# Recognizing an EAL domain with an antibody Fv

A surface that mixes opposite charges with hydrophobic patches poses a double problem: a binder must cover the nonpolar groups while compensating the polar ones it takes out of water. This site, on an EAL domain-containing protein from Shewanella, is such a surface, formed by a helix and the neighboring loops and strand.

Target sequence: MEGFYANLHQKELLNLSLEQLHQLAAIDYRHLDVLALAGHKIARLFINIEARIISSLEAELVWLKETLKQQEVELVVEITERLSAKIATTAFASIAKLHDFGVKFALDDFEPQGDLRRHWINTACVDYIKLILPRGFEKSEKVRLDFIDYIYQLKNQAQVKVIVEKVETLEQFLAMELVPYDGLQGYLFSQPEKLAQIELHRHAFG

Starting Fv: VH: EVQLVESGGGLVQPGGSLRLSCAASGYDFSDFYMHWVRQAPGKGLEWVARVYDFFGSTSYNQKFKGRFTLSVDNSKNTAYLQMNSLRAEDTAVYYCARDSLDWWGQGTLVTVSS VL: DIQMTQSPSSLSASVGDRVTITCRSSQSIKHSNGNNYLHWYQQKPGKAPKLLIYTASRLQSGVPSRFSGSGSGTDFTLTISSLQPEDFATYFCSQDYNKQVTFGQGTKVEIK

Folding the sequences together gives this model.
Amino acid sequence: MEGFYANLHQKELLNLSLEQLHQLAAIDYRHLDVLALAGHKIARLFINIEARIISSLEAELVWLKETLKQQEVELVVEITERLSAKIATTAFASIAKLHDFGVKFALDDFEPQGDLRRHWINTACVDYIKLILPRGFEKSEKVRLDFIDYIYQLKNQAQVKVIVEKVETLEQFLAMELVPYDGLQGYLFSQPEKLAQIELHRHAFG
Amino acid sequence: EVQLVESGGGLVQPGGSLRLSCAASGYDFSDFYMHWVRQAPGKGLEWVARVYDFFGSTSYNQKFKGRFTLSVDNSKNTAYLQMNSLRAEDTAVYYCARDSLDWWGQGTLVTVSS
Amino acid sequence: DIQMTQSPSSLSASVGDRVTITCRSSQSIKHSNGNNYLHWYQQKPGKAPKLLIYTASRLQSGVPSRFSGSGSGTDFTLTISSLQPEDFATYFCSQDYNKQVTFGQGTKVEIK
């Protein structure tokens, strides 16, 4: 998904995003029959929205949030890291407004150093932070402890939930015992699947 | 077998520059922190810096702020210490060490003298 | 910075003696996970340091059981229960509790 949309002109990106929102709203999540779900209900739907178009999607995101709520599905909008300082300022105004209307937000691929979105965390408008599992996590106790400490720092700084991404092996998962995560994502839990034109990723919440 | 081999030490004049290398083998280099630690002749151990790619950050001993730069090349399993504006007090054996300092190289001698 | 102070700076001992070396940190290095991030190293002349004890009390693989570590918070001890000829060396403590690493000044153990 990211690679496909990264080079689109803003108008084309907006049109594709609107089509995607309408497709997601039409799905019957209560009776979704996908083998990867193994009879589990979808409780949360995470969608990627580029910061440069979020201001043009405000009404549609509120509508989608309410439509999904009727099926007991929480909408979470993931904001990608592809932004400039100007886009970050404009996007935050929309994020704050949408959050007041009950839309939840996640920071995708959050970088501890230099992330322009880091200033949003203390504003109570960010509900989730997604972190990539550090390389060597299962092999180095020091890397693991520093990652654990960083997650505690984030949660002490703000009321956020943390999702750890790219959990690929059982060894990695077993090493997660003391990590204060709220959710996990990775090939260990499910491979990416397409539903119509939409790529689905399963999040495991603990 | 885990092995760390430092190289690039030698004699350099004050104000000069030198780049040290630490070649690692026997483990997945990018999975662990890498440190540089130095020891002046007859003196104790002094930590210089560490690097870990995930956080995109390098931690330095403030004593060396702006003069020393730690970098890595994962394709070569090698860490580098770029030392600029060298002074006589930088004369030391420079060791590389893994992670929680559980494995050390043999060291490379840097001598800063006119 | 967390300062590490070792005592004594040097000592003389005979083979078979019990040797104790202390290390004090300027602030607690006990992590919320219960571990004390204090480590002990042995260094012989012309050689790199060798890890002996990690996390205050855990013996590194291949290190003789006559070495032991104890302590918590700010006060730590390395003990050699019966000194052997190969144990005459300089010993360092270190902390890596935070993003910084600091060493004690060292304790030289010499033959009496």

All structures here are computed, and every verdict on binding is a prediction from a modeled interface, not a measurement. Numbering is sequential along each chain. Binder residues are marked VH or VL, and unmarked residues belong to the target. Each round is compared with the baseline, the best design up to that point.

## Round 1: VH p.Tyr33Lys + VL p.Tyr37Ile

For this pair, the predicted result is a large loss of binding relative to the baseline. VH Tyr33, in CDR-H1, lies against Lys142 and Val143 and hydrogen-bonds to Asp146, while VL Tyr37, in CDR-L1, rests on Leu145. The variant has no reliable pose. Lysine might be repelled by Lys142, but the two mutations cannot be judged separately.

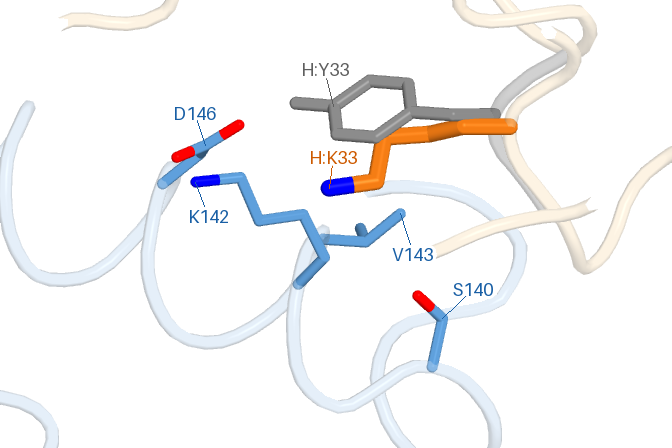
VH p.Tyr33Lys, superposed on the baseline pose near Lys142, Val143 and Asp146, with the old side chain gray, the new one orange and target residues blue. These views use one predicted model apiece and draw its polar contacts as dashes; the discussion ignores those that don't recur across predictions.

## Round 2: VH p.Phe32Asp

The modeled interface after this mutation is plausibly far less stable. VH Phe32, in CDR-H1, packs against Lys139 and Ser140, and the aspartate variant cannot be placed with confidence. A carboxylate near lysine looks attractive, but the ring's broad nonpolar face seems to matter more.

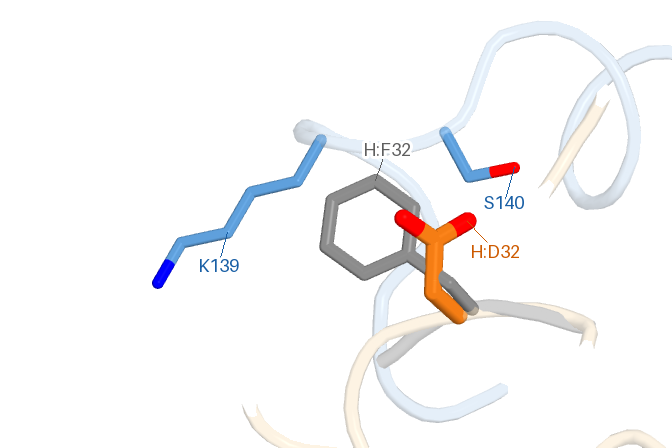
VH p.Phe32Asp, superposed on the baseline pose beside Lys139 and Ser140.

## Round 3: VH p.Leu101Pro

This mutation probably brings a gain in predicted affinity. Neither side chain at this CDR-H3 position touches the target consistently, yet contacts appear elsewhere: VH Asp99 meets Lys142, VL Asn33 meets Tyr152, and VL Arg58 forms a salt bridge with Glu141. Proline restricts the backbone and may help by shaping the short loop. It joins the baseline.

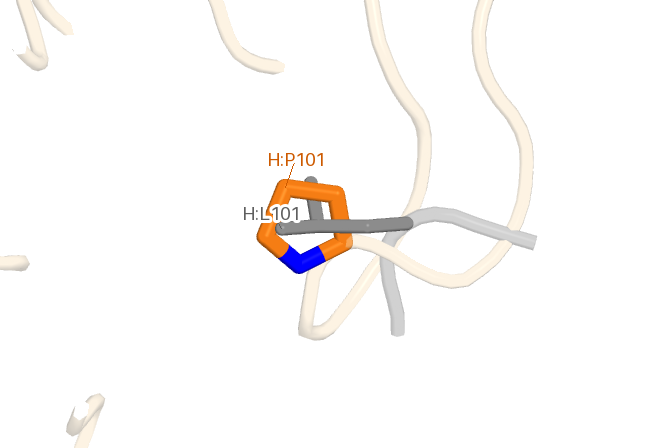
VH p.Leu101Pro, with no target residue close enough to draw.

## Round 4: VH p.Tyr33Leu

With leucine here, the Fv is expected to bind less avidly. VH Leu33 still covers Lys142 and Val143 but cannot hydrogen-bond to Asp146. A salt bridge gained between VH Arg50 and Asp146, and packing of VH Tyr52 on Pro134, do not compensate. Tyrosine apparently suits this spot because it offers both a nonpolar surface and a donor.

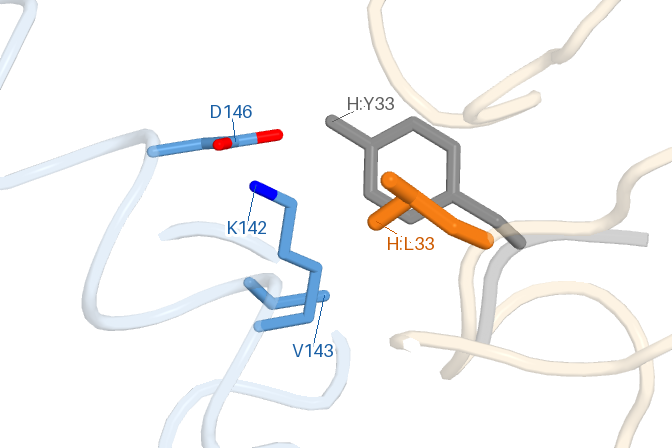
VH p.Tyr33Leu beside Lys142, Val143 and Asp146.

## Round 5: VH p.Phe55Thr + VL p.Ser32Pro

Relative to the baseline, computed binding deteriorates. In CDR-H2, VH Phe55 reaches Pro112, whereas the smaller threonine finds no lasting partner. In CDR-L1, VL Pro32 trades the serine's hydrogen bond to Asp149 for packing on Tyr152, which VL Asn33 stops touching. VH Ser30 also loses its hydrogen bond to Arg135, although the VL Asn98 backbone gains one to Lys142. Either mutation could be responsible.

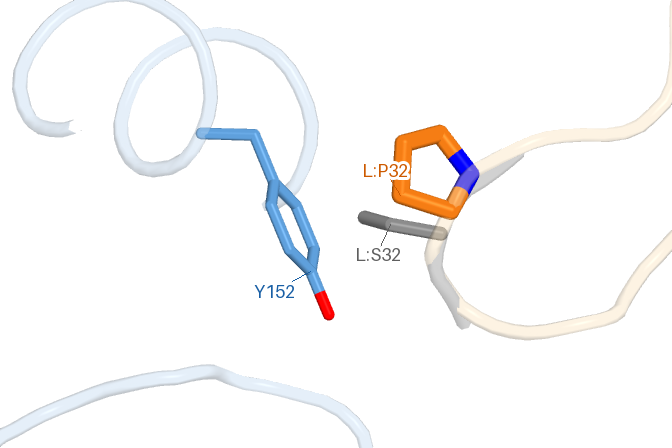
VL p.Ser32Pro beside Tyr152, with the old binder superposed on the new pose.

## Round 6: VH p.Tyr33Glu + VL p.Tyr37Phe

The prediction for this variant is a large loss against the baseline. No dependable pose emerges. VL Tyr37 only grazes the helix in the baseline, and phenylalanine keeps its ring, whereas VH Glu33 would put a carboxylate where tyrosine donates to Asp146. Repulsion is a reasonable suspicion, though the pairing leaves it unproven.

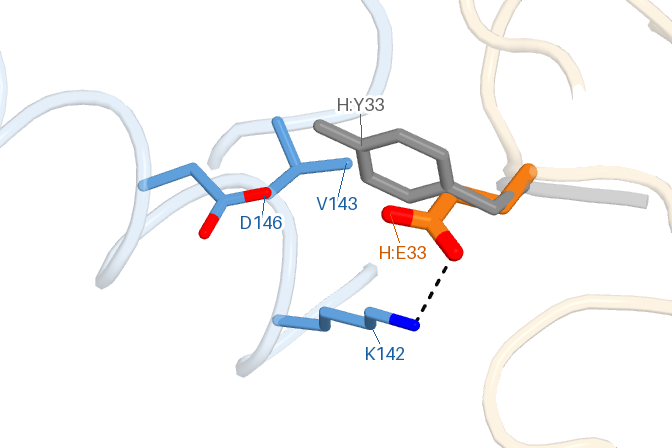
VH p.Tyr33Glu with Lys142, Val143 and Asp146.

## Round 7: VL p.Arg58Met

The predicted complex is plausibly much less stable after this mutation. VL Arg58, in CDR-L2, forms the salt bridge with Glu141. Methionine is also long and flexible but has no charge, and the model no longer settles on a pose. The ion pair may help fix VL against the helix.

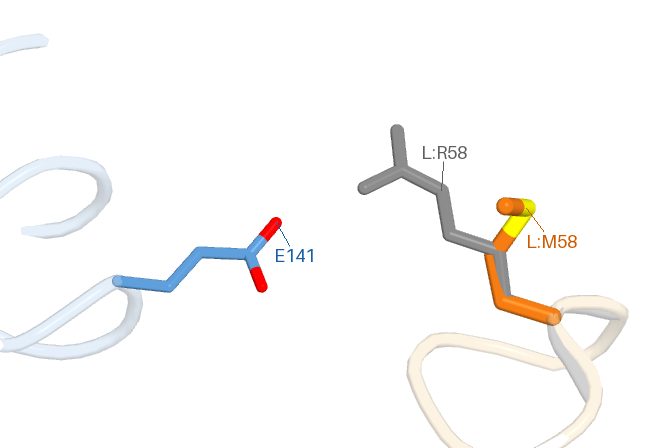
VL p.Arg58Met, superposed on the baseline pose beside Glu141.

## Round 8: VH p.Ser30Gly + VL p.Asn33Tyr

The modeling points to a probable gain in affinity. VL Asn33, in CDR-L1, hydrogen-bonds to the Leu145 backbone and touches Tyr152. The tyrosine gives up that bond but spreads over Ile148, Asp149 and Tyr152. In CDR-H1, VH Gly30 only brushes Arg135, where serine packed and hydrogen-bonded. CDR-H2 adjusts too: VH Phe54 gains Pro112 and Phe147, while VH Phe55 leaves Pro112 and gains Asp146.

Broader aromatic coverage of the helix is a plausible explanation, but neither mutation is isolated. Both are carried forward.

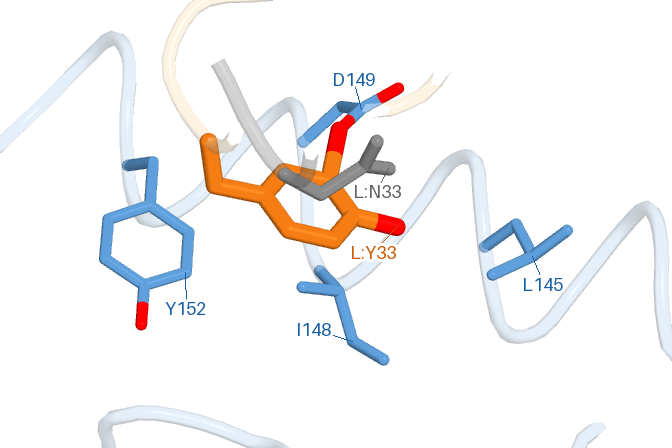
VL p.Asn33Tyr with Leu145, Ile148, Asp149 and Tyr152.

## Round 9: VH p.Phe54Leu

By prediction, this Fv may well bind much as before. Leucine at this CDR-H2 position keeps Pro134 and Phe147, adds Val143 and Asp146, and cedes Pro112 to VH Phe55. The salt bridge from VH Asp31 to Lys139 and the bond from VH Tyr52 to Arg135 lapse, but so does an unfavorable approach of VH Arg50 to Lys142. Hydrophobic bulk seems sufficient without aromaticity. The baseline keeps phenylalanine.

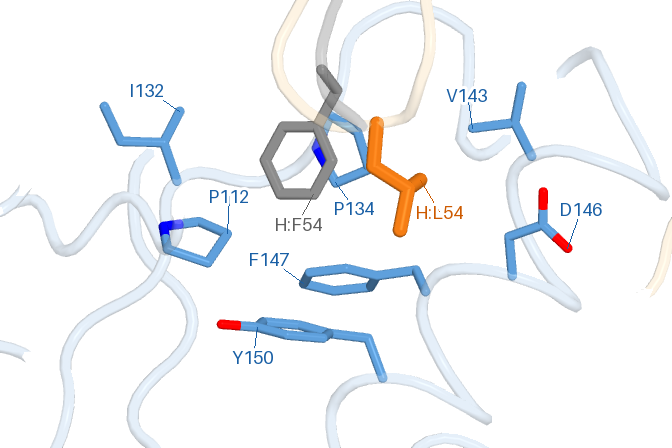
VH p.Phe54Leu among Pro112, Pro134, Val143, Asp146 and Phe147.

## Round 10: VH p.Tyr33Trp + VL p.Lys99Phe

Predicted binding falls far below that of the baseline. VL Lys99, in CDR-L3, hydrogen-bonds to Gln113, which phenylalanine cannot do. VH Trp33 is aromatic and has a donor, but it is bulkier than tyrosine and may be poorly aligned with Asp146. Without a trustworthy pose, neither explanation can be confirmed.

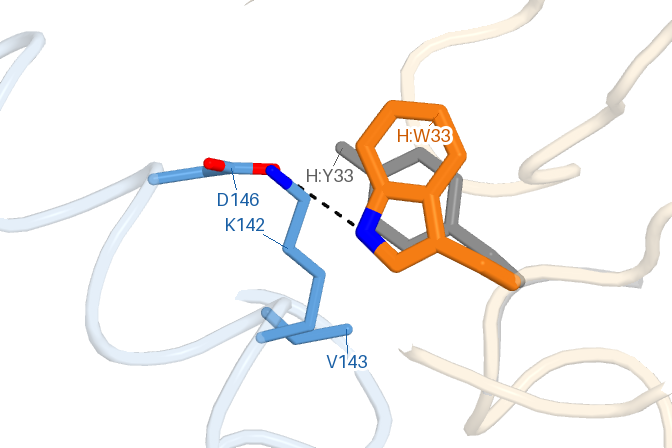
VH p.Tyr33Trp with Lys142, Val143 and Asp146.

## Round 11: VH p.Asp99Asn

For this variant, the computed result is a large loss of binding. The CDR-H3 asparagine keeps the hydrogen bond to Ser140 but no longer packs on Lys142. VH Asp31 also loses packing on Lys139, while VH Tyr33 gains some on Asp146. These shifts hardly explain so large an effect. Since the two side chains are nearly the same shape, the likely cause is the missing negative charge near Lys142.

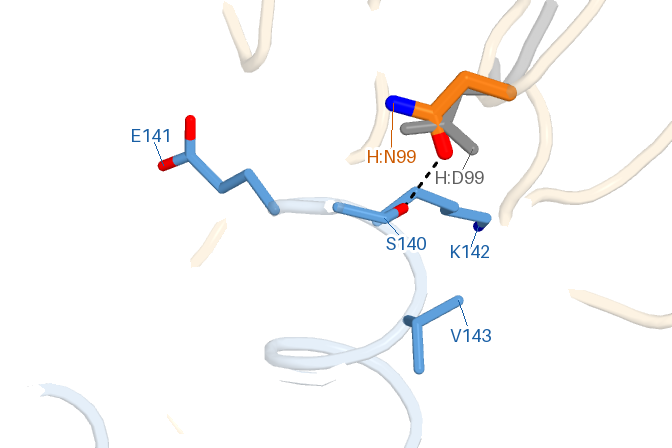
VH p.Asp99Asn with Ser140, Glu141, Lys142 and Val143.

## Round 12: VH p.Tyr52Arg

The modeled interface is plausibly as stable as before. VH Tyr52, in CDR-H2, packs on Val143 and hydrogen-bonds to the Arg135 backbone, whereas arginine merely skims Arg135. The VH Gly30 backbone now bonds to Arg135, and VH Tyr33 and VH Phe54 gain packing on Asp146, possibly offsetting losses that include the salt bridge from VH Asp31 to Lys139. Tyrosine stays in the baseline.

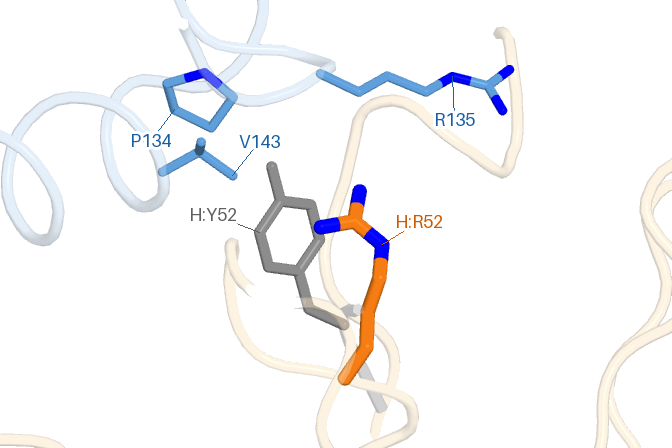
VH p.Tyr52Arg near Pro134, Arg135 and Val143.

## Round 13: VH p.Phe55Tyr + VH p.Ser57Trp

For these CDR-H2 mutations, the forecast is a probable gain in affinity. VH Phe55 lies on Asp146, Phe147 and Tyr150. The tyrosine instead packs on Pro112, Pro134 and Phe147 and hydrogen-bonds to the backbone of Ile132, in the strand. VH Trp57 covers Gln113, Asp146 and Tyr150, where serine had no regular contact. VH Phe54 moves from Pro112 and Phe147 to Ile132, and VH Asp31 gains a bond to the Gly136 backbone.

The rings appear to share the surface, with tryptophan occupying ground that position 55 vacates. The credit belongs to the pair, and both enter the baseline.

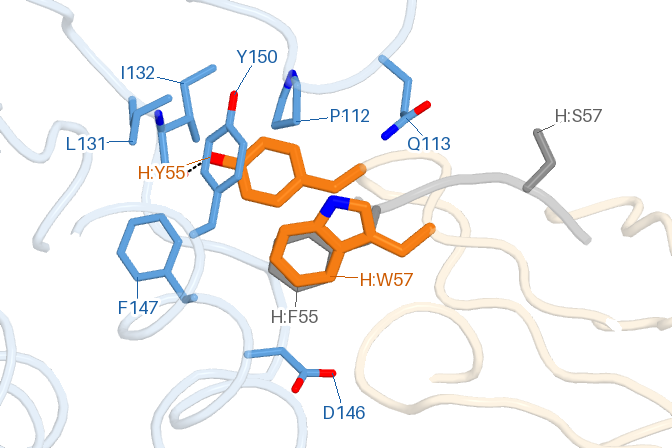
VH p.Phe55Tyr + VH p.Ser57Trp with Pro112, Gln113, Ile132, Asp146, Phe147 and Tyr150.

## Round 14: VH p.Tyr55Leu + VH p.Asp99Gln

With these mutations, the Fv is predicted to bind less avidly. VH Leu55 retains Pro112 and Pro134 but loses Phe147 and the bond to Ile132. VH Gln99, like asparagine earlier, keeps the bond to Ser140 without the charge. The result fits a preference for an acid there, although both mutations may contribute.

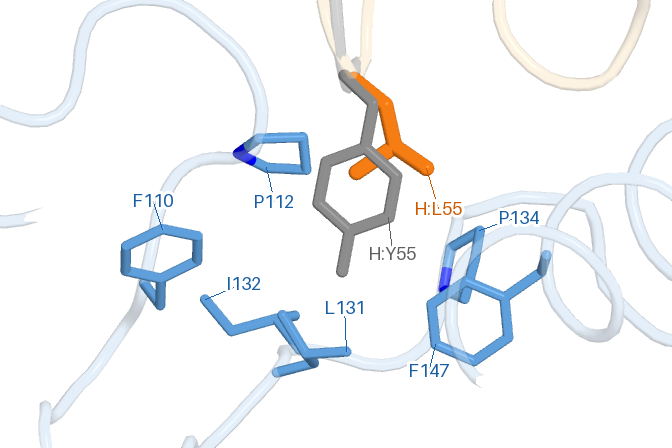
VH p.Tyr55Leu with Pro112, Ile132, Pro134 and Phe147.

## Round 15: VL p.Tyr97Gln

Relative to the baseline, expected binding is essentially unchanged. Neither residue at this CDR-L3 position engages the target persistently, which presumably explains the tolerance. The mutation is not adopted.

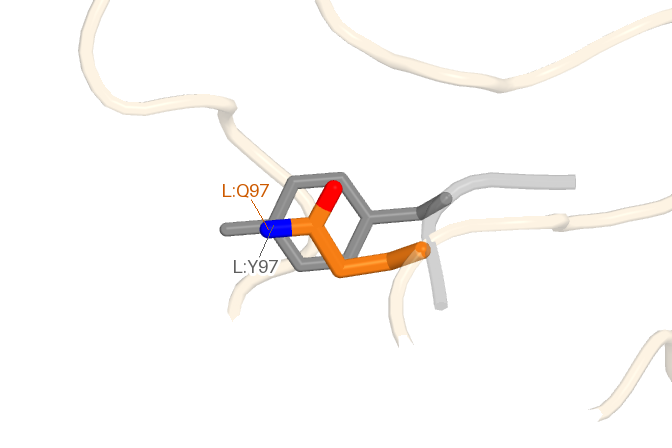
VL p.Tyr97Gln, with no target residue near enough to show.

## Round 16: VH p.Tyr33Arg + VH p.Tyr52Gln

The predicted result is a large loss relative to the baseline. Both tyrosines touch Val143, and each supplies a hydrogen bond, VH Tyr33 to Asp146 and VH Tyr52 to the Arg135 backbone. With both replaced, no credible pose is found. Position 52 has already tolerated arginine, so suspicion leans toward VH Arg33, which would bring a positive charge near Lys142, but it is not tested alone.

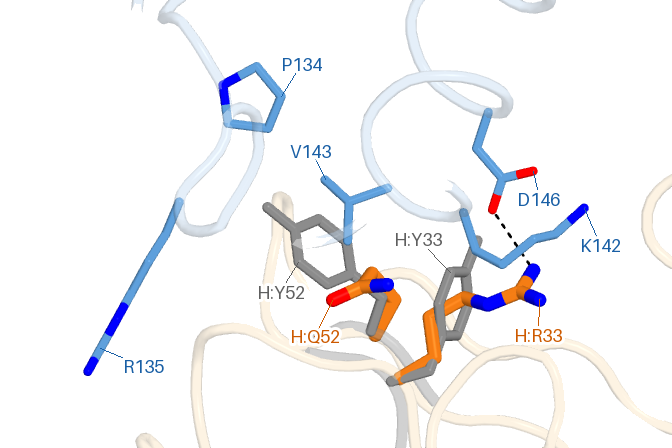
VH p.Tyr33Arg + VH p.Tyr52Gln with Pro134, Arg135, Lys142, Val143 and Asp146.

## The resulting Fv

The best design is that of round 13, carrying VH p.Ser30Gly + VH p.Phe55Tyr + VH p.Ser57Trp + VH p.Leu101Pro + VL p.Asn33Tyr. It is predicted to bind far better than the starting Fv, with a confidently modeled interface.

Final sequence: VH: EVQLVESGGGLVQPGGSLRLSCAASGYDFGDFYMHWVRQAPGKGLEWVARVYDFYGWTSYNQKFKGRFTLSVDNSKNTAYLQMNSLRAEDTAVYYCARDSPDWWGQGTLVTVSS VL: DIQMTQSPSSLSASVGDRVTITCRSSQSIKHSYGNNYLHWYQQKPGKAPKLLIYTASRLQSGVPSRFSGSGSGTDFTLTISSLQPEDFATYFCSQDYNKQVTFGQGTKVEIK

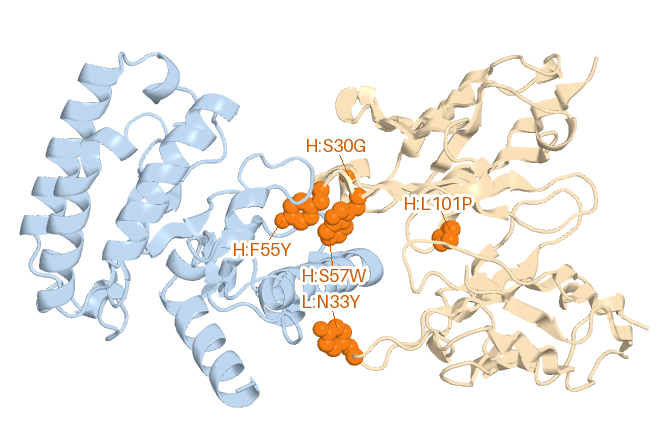
The whole final complex, with the target pale blue, the binder pale orange and side chains that differ from the start as orange spheres.

## What this target asks of a binder

The predictions favor aromatic coverage anchored by well-placed polar groups. VH Tyr33 spans Lys142 and Val143 while bonding to Asp146, and VH Phe32 covers Lys139 and Ser140. Around Pro112, Pro134 and Phe147, the preferred arrangement is a hydrophobic residue at VH 54 with VH Tyr55 and VH Trp57, the last two supported only as a pair. VL Tyr33, adopted alongside VH Gly30, covers Tyr152, and VH Pro101 appears to help indirectly.

The favored charges are an acid at VH 99, near Ser140 and Lys142, and arginine at VL 58, opposite Glu141. In the final model, VH Asp28 also pairs with Lys139, VH Asp31 with Arg135 and Lys139, and VH Arg50 with Asp146, though none is tested by mutation.

The predictions argue against neutralizing VH Asp99 or VL Arg58, putting an acid at VH 32, or replacing VH Tyr33. They argue more tentatively against shrinking VH 55. There is more latitude at VH 52, VH 54 and VL 97, where the single mutations tried leave predicted binding about the same.